The target is a phosphoribulokinase/uridine kinase domain-containing protein from Pezizales.

Target sequence: MEQVIKELVEHTNQKLSTLPSKTRLLISVSGIPGSGKTTLARRVTEGLNAVSKIGDVAAMIPMDGYHLTRATLSAMPDPIEAHARRGAPFTFDPVSLKLLIQQVKAPLEEEERLIYAPSFDHAIKDPVEDDIKILSSQRVLIFEGNYLSMGTDVWGDIARLFDELWFVEVDRGIARERLIARHLKAGLADTREAAAKRADENDLPNGDYLVANGLKPHRVIRSVEDQEYARSG

Starting binder sequence: MSDDDDDDDEDEKIVEAFLKSYEKQEKLLEQSPDLNENDRKWLAEMLENIADYLKKHGDDDDGKDGKSDEVAESLADLLKKLRR

Folding the sequences together gives this model.
């Protein structure tokens, strides 16, 4: 993983150097639930900023902030299903995400104009508007989320706005075990059986939908079992 | 399902969330005149779901639904803008 991150940081810096100075480089990092896409996106962002001589050149923008609110899910035709399926593509606001991406893709102006994106608050389990500040100095934006490489409808418009699409590939069985562990640790399930049911009935079907409808990525990054964690306990 | 059974004024929470959602969608329309047909379809569908919800639950809670009626009228206006 460290070598892959180093190579991605070098590639990203090289690509940025070829762009006009007022142009941002927009990269998406997508993959099925449990793929490790968030860790990859975070580590690349940190790596870009660690080697930067001018401070933070990169920012990570998670898709989480574009969840539909719980109130909006309750207004859907089948609210029980909508809540149970939170994380599926229909439970997000892709239009607002698309408009943000168009805004940050526009050439930077001489005068600083702050752009804000929502975050997701896991305590209240809803988005927080205007929580992520995007500075003009942050010329590399790394968007991270399941559906950023899907080719259908508004999601397809979104995918085509990125300069590069990175897809984190993972064995489905590895993803399933990661999801089970995550759900138990997060208190979303009290037993392994309940955690597995949640993964099998929501997360993995969401991943299957992504795979069936995804555009061809510019880069595929293979996620493997984490050796640090599998070693000596 | 079990959350529905016990103790909810979810309509008040939902009305508050709809007021925020309406303000967000109005700003998007003002700031983004280049919405394409897919964008407009998505927005219209979402706003129709909200309007349908307020219709069903506004009838049940008429005594405290001044906000619901106001939001429903504003949503109707916004839906008109999306279609023309």
């Amino acid at each position: 993983m460290e070598q892959v991150i180093k190579e991605l940081v070098e590639h990203t810096n090289q690509k940025l150097s070829t762009l006009p100075s007022k142009t941002r480089l927009l990269i998406s990092v997508s993959g099925i639930p449990g793929s490790g896409k968030t860790t990859l996106a975070r580590r690349v962002t940190e790596g870009l900023n660690a080697v930067s001589k001018i401070g933070d050149v990169a920012a990570m923008i998670p898709m989480d902030g574009y969840h539909l609110t719980r109130a909006t899910l309750s207004a859907m035709p089948d609210p029980i299903e909508a809540h149970a399926r939170r994380g599926a593509p229909f439970t997000f606001d892709p239009v607002s995400l698309k408009l943000l991406i168009q805004q940050v893709k526009a050439p930077l102006e001489e005068e600083e104009r702050l752009i804000y994106a929502p975050s997701f608050d896991h305590a209240i389990k809803d988005p927080v508007e205007d929580d992520i500040k995007i500075l003009s100095s942050q010329r590399v934006l790394i968007f991270e989320g399941n559906y950023l490489s899907m080719g259908t409808d508004v999601w397809g418009d979104i995918a085509r706005l990125f300069d590069e699409l990175w897809f984190v590939e993972v064995d489905r069985g590895i993803a399933r075990e990661r999801l089970i562990a995550r759900h138990l640790k997060a208190g979303l399930a009290d037993t392994r059986e309940a955690a597995a049911k949640r993964a099998d009935e929501n997360d993995l079907p969401n991943g299957d939908y992504l795979v069936a409808n995804g555009l061809k990525p510019h880069r595929v990054i293979r996620s493997v079992e984490d050796q640090e964690y599998a070693r000596s306990g | 399902m079990s959350d529905d059974d016990d103790d909810d004024d979810e309509d008040e929470k939902i009305v508050e969330a709809f007021l925020k959602s309406y303000e967000k969608q109005e700003k998007l329309l003002e700031q983004s005149p280049d919405l394409n047909e897919n964008d407009r379809k998505w927005l219209a569908e979402m706003l129709e779901n909200i309007a349908d919800y307020l219709k069903k639950h506004g009838d049940d809670d008429d005594g405290k639904d001044g906000k619901s009626d106001e939001v429903a009228e504003s949503l109707a206006d916004l839906l008109k803008k999306l279609r023309r």

All structures and binding outcomes here are predictions from a modeled interface, not measurements.

What does Asp39Gly/Trp42Phe, in the binder's second helix, do to the starting design? It is predicted to be harmful. Binder Asp39 lies against target Val95 and Lys98 and forms a salt bridge with the lysine, whereas glycine only grazes target Val95 and Val154. Phe42 keeps the tryptophan's contacts with target Asp93, Pro94 and Val95 but does not reach Leu68. The lost charge pair is a plausible cause, though this trial cannot separate the two substitutions.

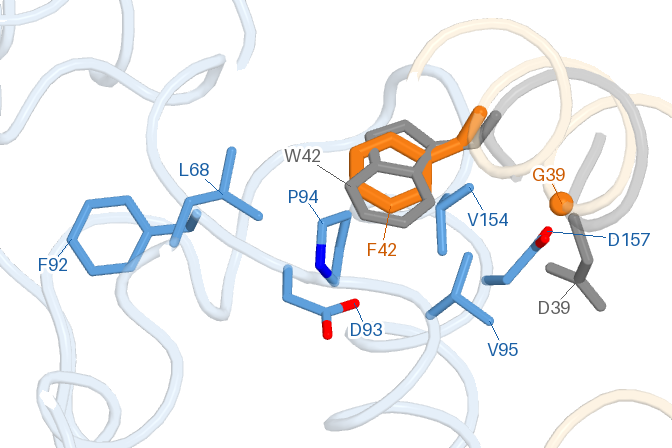
Asp39Gly/Trp42Phe near target Leu68, Asp93, Pro94, Val95 and Asp157, with old side chains in gray, new ones in orange and target residues in blue. The close-ups each come from a single predicted structure, whose polar contacts are dashed; some don't hold up in repeat predictions, and the text doesn't count them.

How does Asp39Glu/Trp42Tyr compare with the parent, the best design so far? It ranks worse, so the starting design stays. Glu39 preserves the salt bridge to target Lys98 and also touches Val154, while remaining close to the like charge of target Asp157. Tyr42 hydrogen-bonds to the backbone of target Phe92 and rests on Pro94 and Val95, but gives up Leu68 and Asp93. Binder Ile14 also leaves target Ala71. Keeping a charge and adding a hydrogen bond may not make up for altered packing.

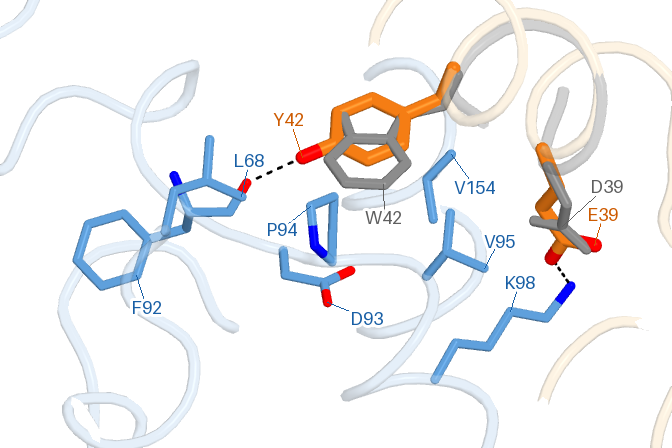
Asp39Glu/Trp42Tyr beside target Phe92, Pro94, Val95, Lys98 and Val154.

What follows from Lys13Tyr/Trp42Phe, one substitution in each of the first two helices? The pair is expected to enhance affinity and becomes the parent. Position 13 is peripheral, trading a glancing contact with target Ala71 for one with Arg70. Phe42 again sits on target Asp93, Pro94 and Val95. Binder Asn49 shifts from target Pro77 to Ala75 and Met76, and binder Met46 loses target Leu68. Neither substitution can take sole credit, but Phe42 is evidently acceptable, which points to Asp39Gly as the liability in the first trial.

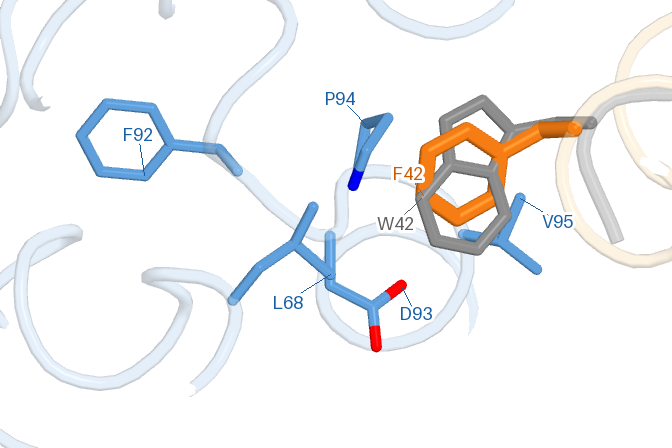
Trp42Phe with target Leu68, Phe92, Asp93, Pro94 and Val95.

Does Lys27Arg, in the first helix, change the ranking? It is predicted to be harmless but brings no gain, and is not kept. Both side chains are long and positively charged, and neither makes a lasting contact with the target.

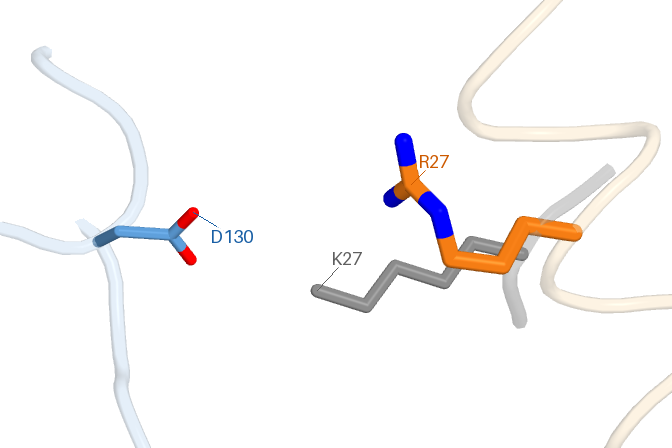
Lys27Arg near target Asp130.

What is the effect of Ser21Leu, also in the first helix? The design ranks better, and Leu21 is carried forward. The serine has no stable target contact, and the leucine only brushes target Thr72, while binder Phe18 and Asn49 both lose their packing on target Ala75. These contacts do little to explain the gain. Leucine favors helices more than serine does and offers more nonpolar surface, so it may steady the binder at this edge of the interface.

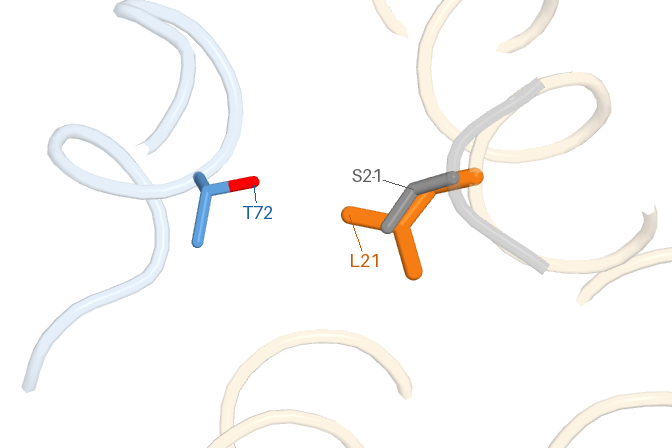
Ser21Leu next to target Thr72.

How does the binder fare with Leu29Tyr/Ser32Met, in the first helix and the loop after it? This combination is expected to reduce affinity and is dropped. Position 29 has no regular target contact with either side chain. Binder Ser32 rests on target Leu99, a contact the longer methionine does not hold. Elsewhere, binder Gln31 reaches target Leu99 and binder Tyr13 hydrogen-bonds to target Arg70, but binder Lys24 loses its salt bridge to target Asp93 and binder Tyr53 leaves target Ser74. The added bulk may shift how the binder sits.

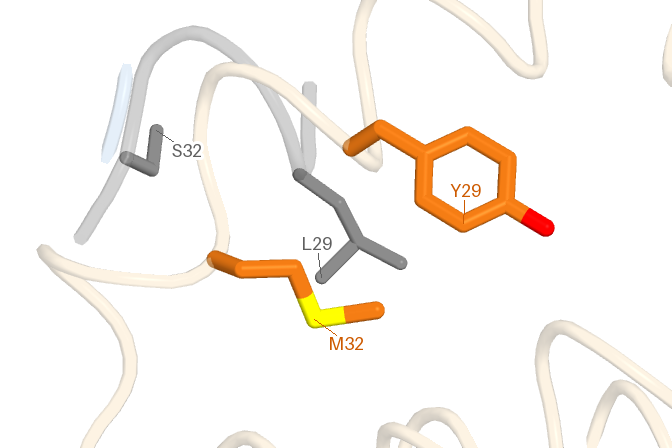
Leu29Tyr/Ser32Met, with the old binder laid onto the new pose and no target residue near enough to draw.

What happens with Ile50Asp in the second helix? The design ranks far worse, and the parent stands. Binder Ile50 makes only light contact with target Thr72 and Ala75, yet with aspartate the model cannot place the binder with confidence. A charge probably suits this small, uncharged patch poorly, and the isoleucine may also support the binder's own fold.

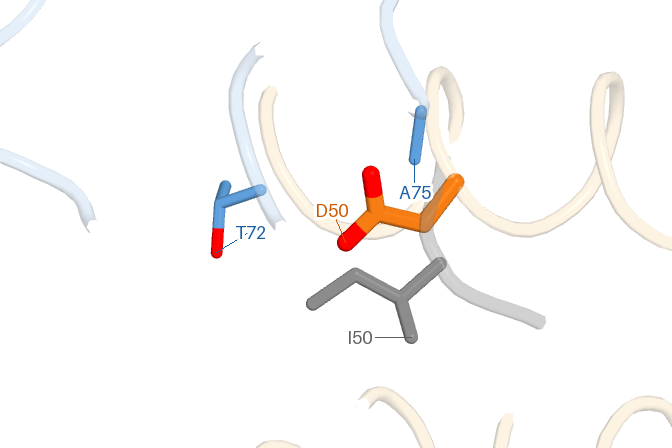
Ile50Asp beside target Thr72 and Ala75.

What does Lys24Ala in the first helix do? This substitution is predicted to be harmful and is rejected. Binder Lys24 forms salt bridges with target Asp93 and Glu129 and also lies against the glutamate. Alanine has neither the reach nor the charge, and keeps no steady contact. Because it is the only substitution, the trial supports a real role for the lysine at this acidic site.

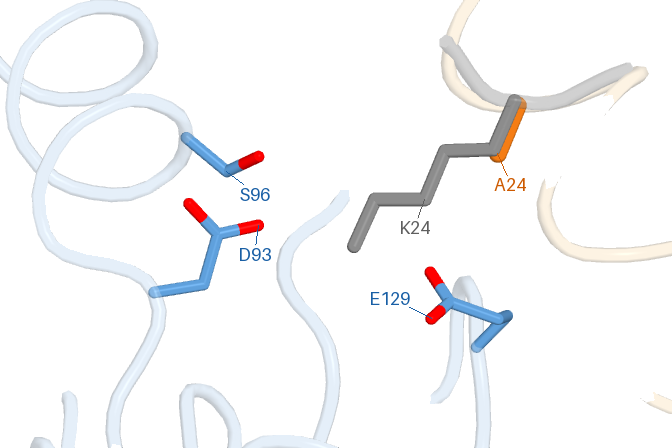
Lys24Ala with target Asp93, Ser96 and Glu129.

Where does Lys27Arg/Asp52Lys rank? It comes out about level with the parent, which is retained. Neither binder position engages the target consistently, before or after. Even reversing the charge at position 52, in the second helix, makes little difference, probably because it has no partner across the interface.

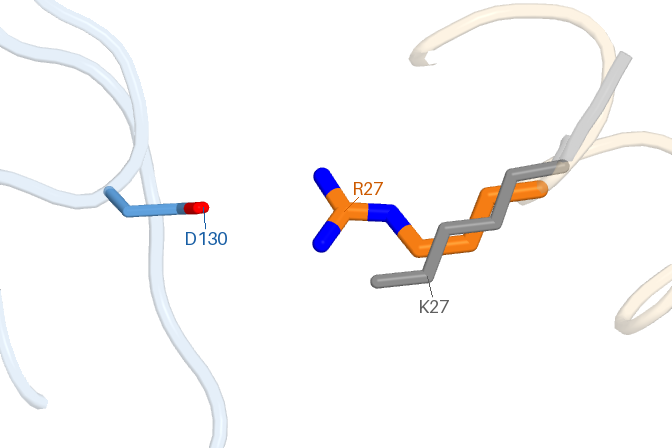
Lys27Arg, from the Lys27Arg/Asp52Lys pair, near target Asp130.

How does Glu23Ile in the first helix affect the design? It is expected to leave affinity about the same and is not adopted. Although it adjoins binder Lys24, position 23 holds no target contact as either glutamate or isoleucine, so the added nonpolar surface has nothing on the target to cover.

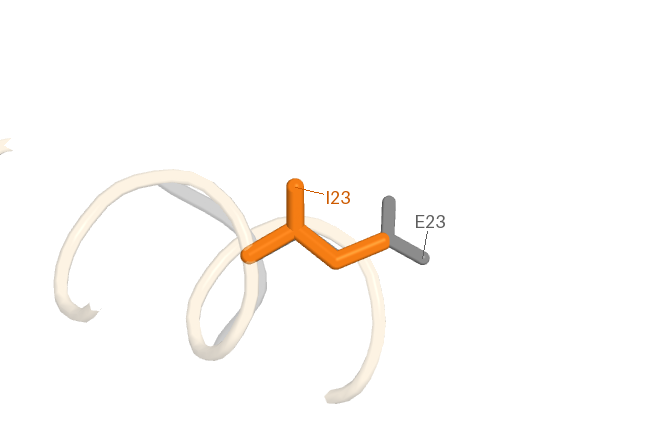
Glu23Ile, with no target residue close enough to show.

What comes of Phe42Ile in the second helix? The swap is predicted to be harmless, with no advantage, so Phe42 stays. Isoleucine keeps target Val95 and picks up Val154, while letting go of Asp93 and Pro94. Binder Asn38 gains a hydrogen bond to target Asp153 as binder Asn36 loses one to target Asp157. These exchanges seem to balance, suggesting that a branched nonpolar side chain can stand in for the ring.

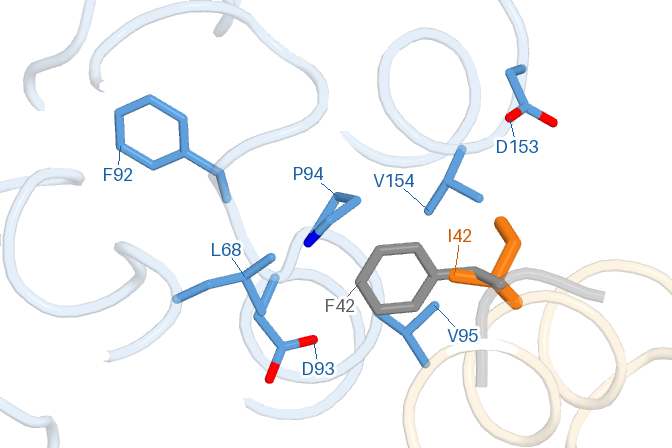
Phe42Ile among target Asp93, Pro94, Val95, Asp153 and Val154.

How does Glu23Ile/Asn49Leu perform? It is expected to reduce affinity sharply and is discarded. Ile23 again makes no steady contact, and Leu49, in the second helix, rests on target Met76 as the asparagine does. Binder Met46 moves from target Thr72 to Leu68, and binder Tyr53 loses target Ser74. Binder Phe18 regains target Ala75, while binder Lys24 trades packing on target Glu129 for a hydrogen bond to Ser96. Since Glu23Ile alone is neutral, Asn49Leu is the likelier cause, though these shifts do not clearly explain so large a loss.

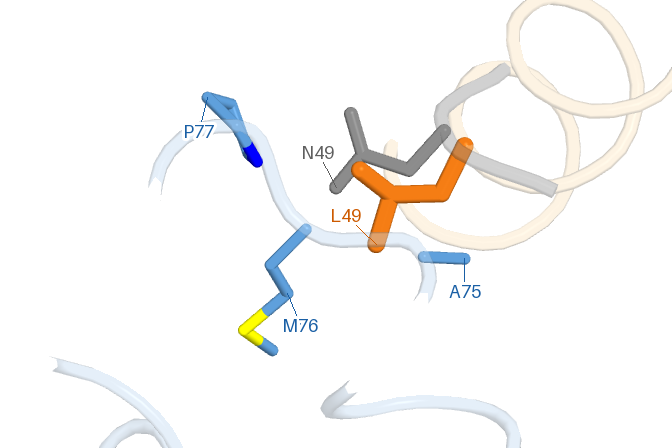
Asn49Leu beside target Ala75, Met76 and Pro77.

What is the result of Asp39Gly/Leu43Phe, a turn apart in the second helix? The design ranks far worse, leaving the parent in place. Gly39 again forfeits the salt bridge to target Lys98, and Phe43 simply contacts target Val95 as the leucine does. Binder Leu35 loses target Leu99, although binder Asn38 and Asn49 reach target Asp153 and Pro77, respectively. Both trials with Gly39 fall behind, perhaps because glycine removes the charge pair and loosens the helix. The bulkier Phe43 may add to the cost.

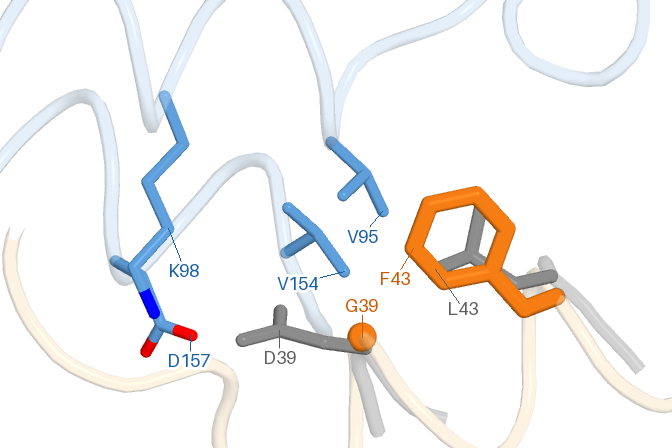
Asp39Gly/Leu43Phe with target Val95, Lys98, Val154 and Asp157.

What about Asp34Leu/Ile50Asp, in the connecting loop and the second helix? The pair is predicted to be harmful and is not kept. Position 34 has no lasting target contact in either form. This time the binder is placed, with Asp50 skimming target Thr72 and Ala75 much as isoleucine does. The loss is milder than with Ile50Asp alone, for reasons the contacts do not reveal, but both trials argue against aspartate here.

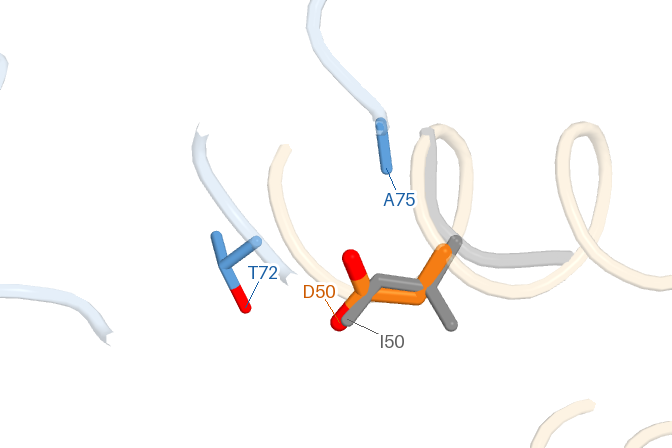
Ile50Asp, from the Asp34Leu/Ile50Asp pair, near target Thr72 and Ala75.

Does Lys20Gln in the first helix make a difference? It ranks about the same, and the parent is unchanged. Neither side chain holds a contact with the target, so the positive charge at this position appears dispensable.

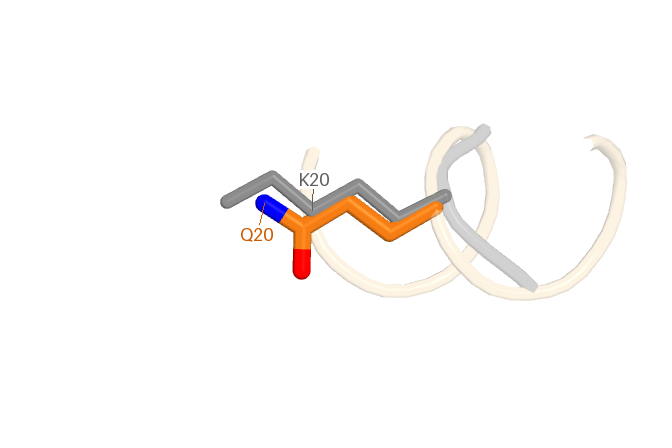
Lys20Gln, with no target residue within drawing range.

The best design overall carries Lys13Tyr/Ser21Leu/Trp42Phe. It ranks far better than the starting design, and its interface is predicted with confidence.

Final binder sequence: MSDDDDDDDEDEYIVEAFLKLYEKQEKLLEQSPDLNENDRKFLAEMLENIADYLKKHGDDDDGKDGKSDEVAESLADLLKKLRR

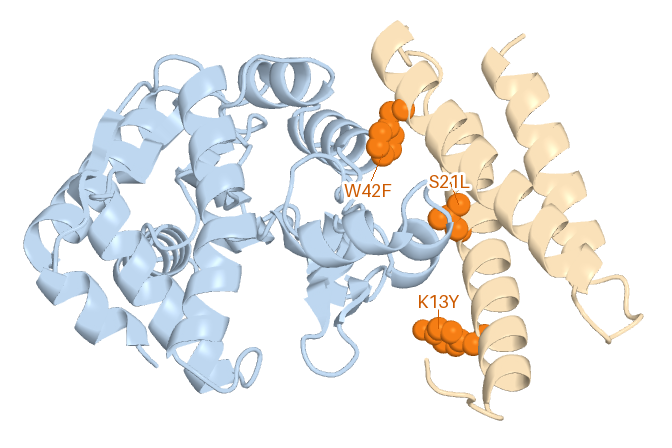
The whole final complex, with the target in pale blue, the binder in pale orange and the side chains that differ from the start as orange spheres.

For this target, the predictions favor nonpolar packing flanked by matched charges. Binder Phe42 covers target Asp93, Pro94 and Val95, with isoleucine serving about as well, and binder Leu43 joins it on Val95. Binder Leu28, Ser32 and Leu35 gather around target Leu99. The charges call for a long, positive side chain at binder position 24, facing target Asp93 and Glu129, and an aspartate at position 39, facing target Lys98. Nearby, binder Asn36 hydrogen-bonds to target Asp157.

Along the target stretch from Ala71 to Met76, the favored binder presents Phe18, Met46, Asn49 and Tyr53, with nonpolar Leu21 and Ile50 at the margin. The predictions argue against alanine at binder position 24 and aspartate at 50. From paired substitutions only, they also caution against glycine at 39, leucine at 49, Glu39 with Tyr42, and added bulk at 29 and 32 or at 43. The substitutions tried at binder positions 20, 23, 27 and 52, which lack steady target contacts, offer no predicted gain.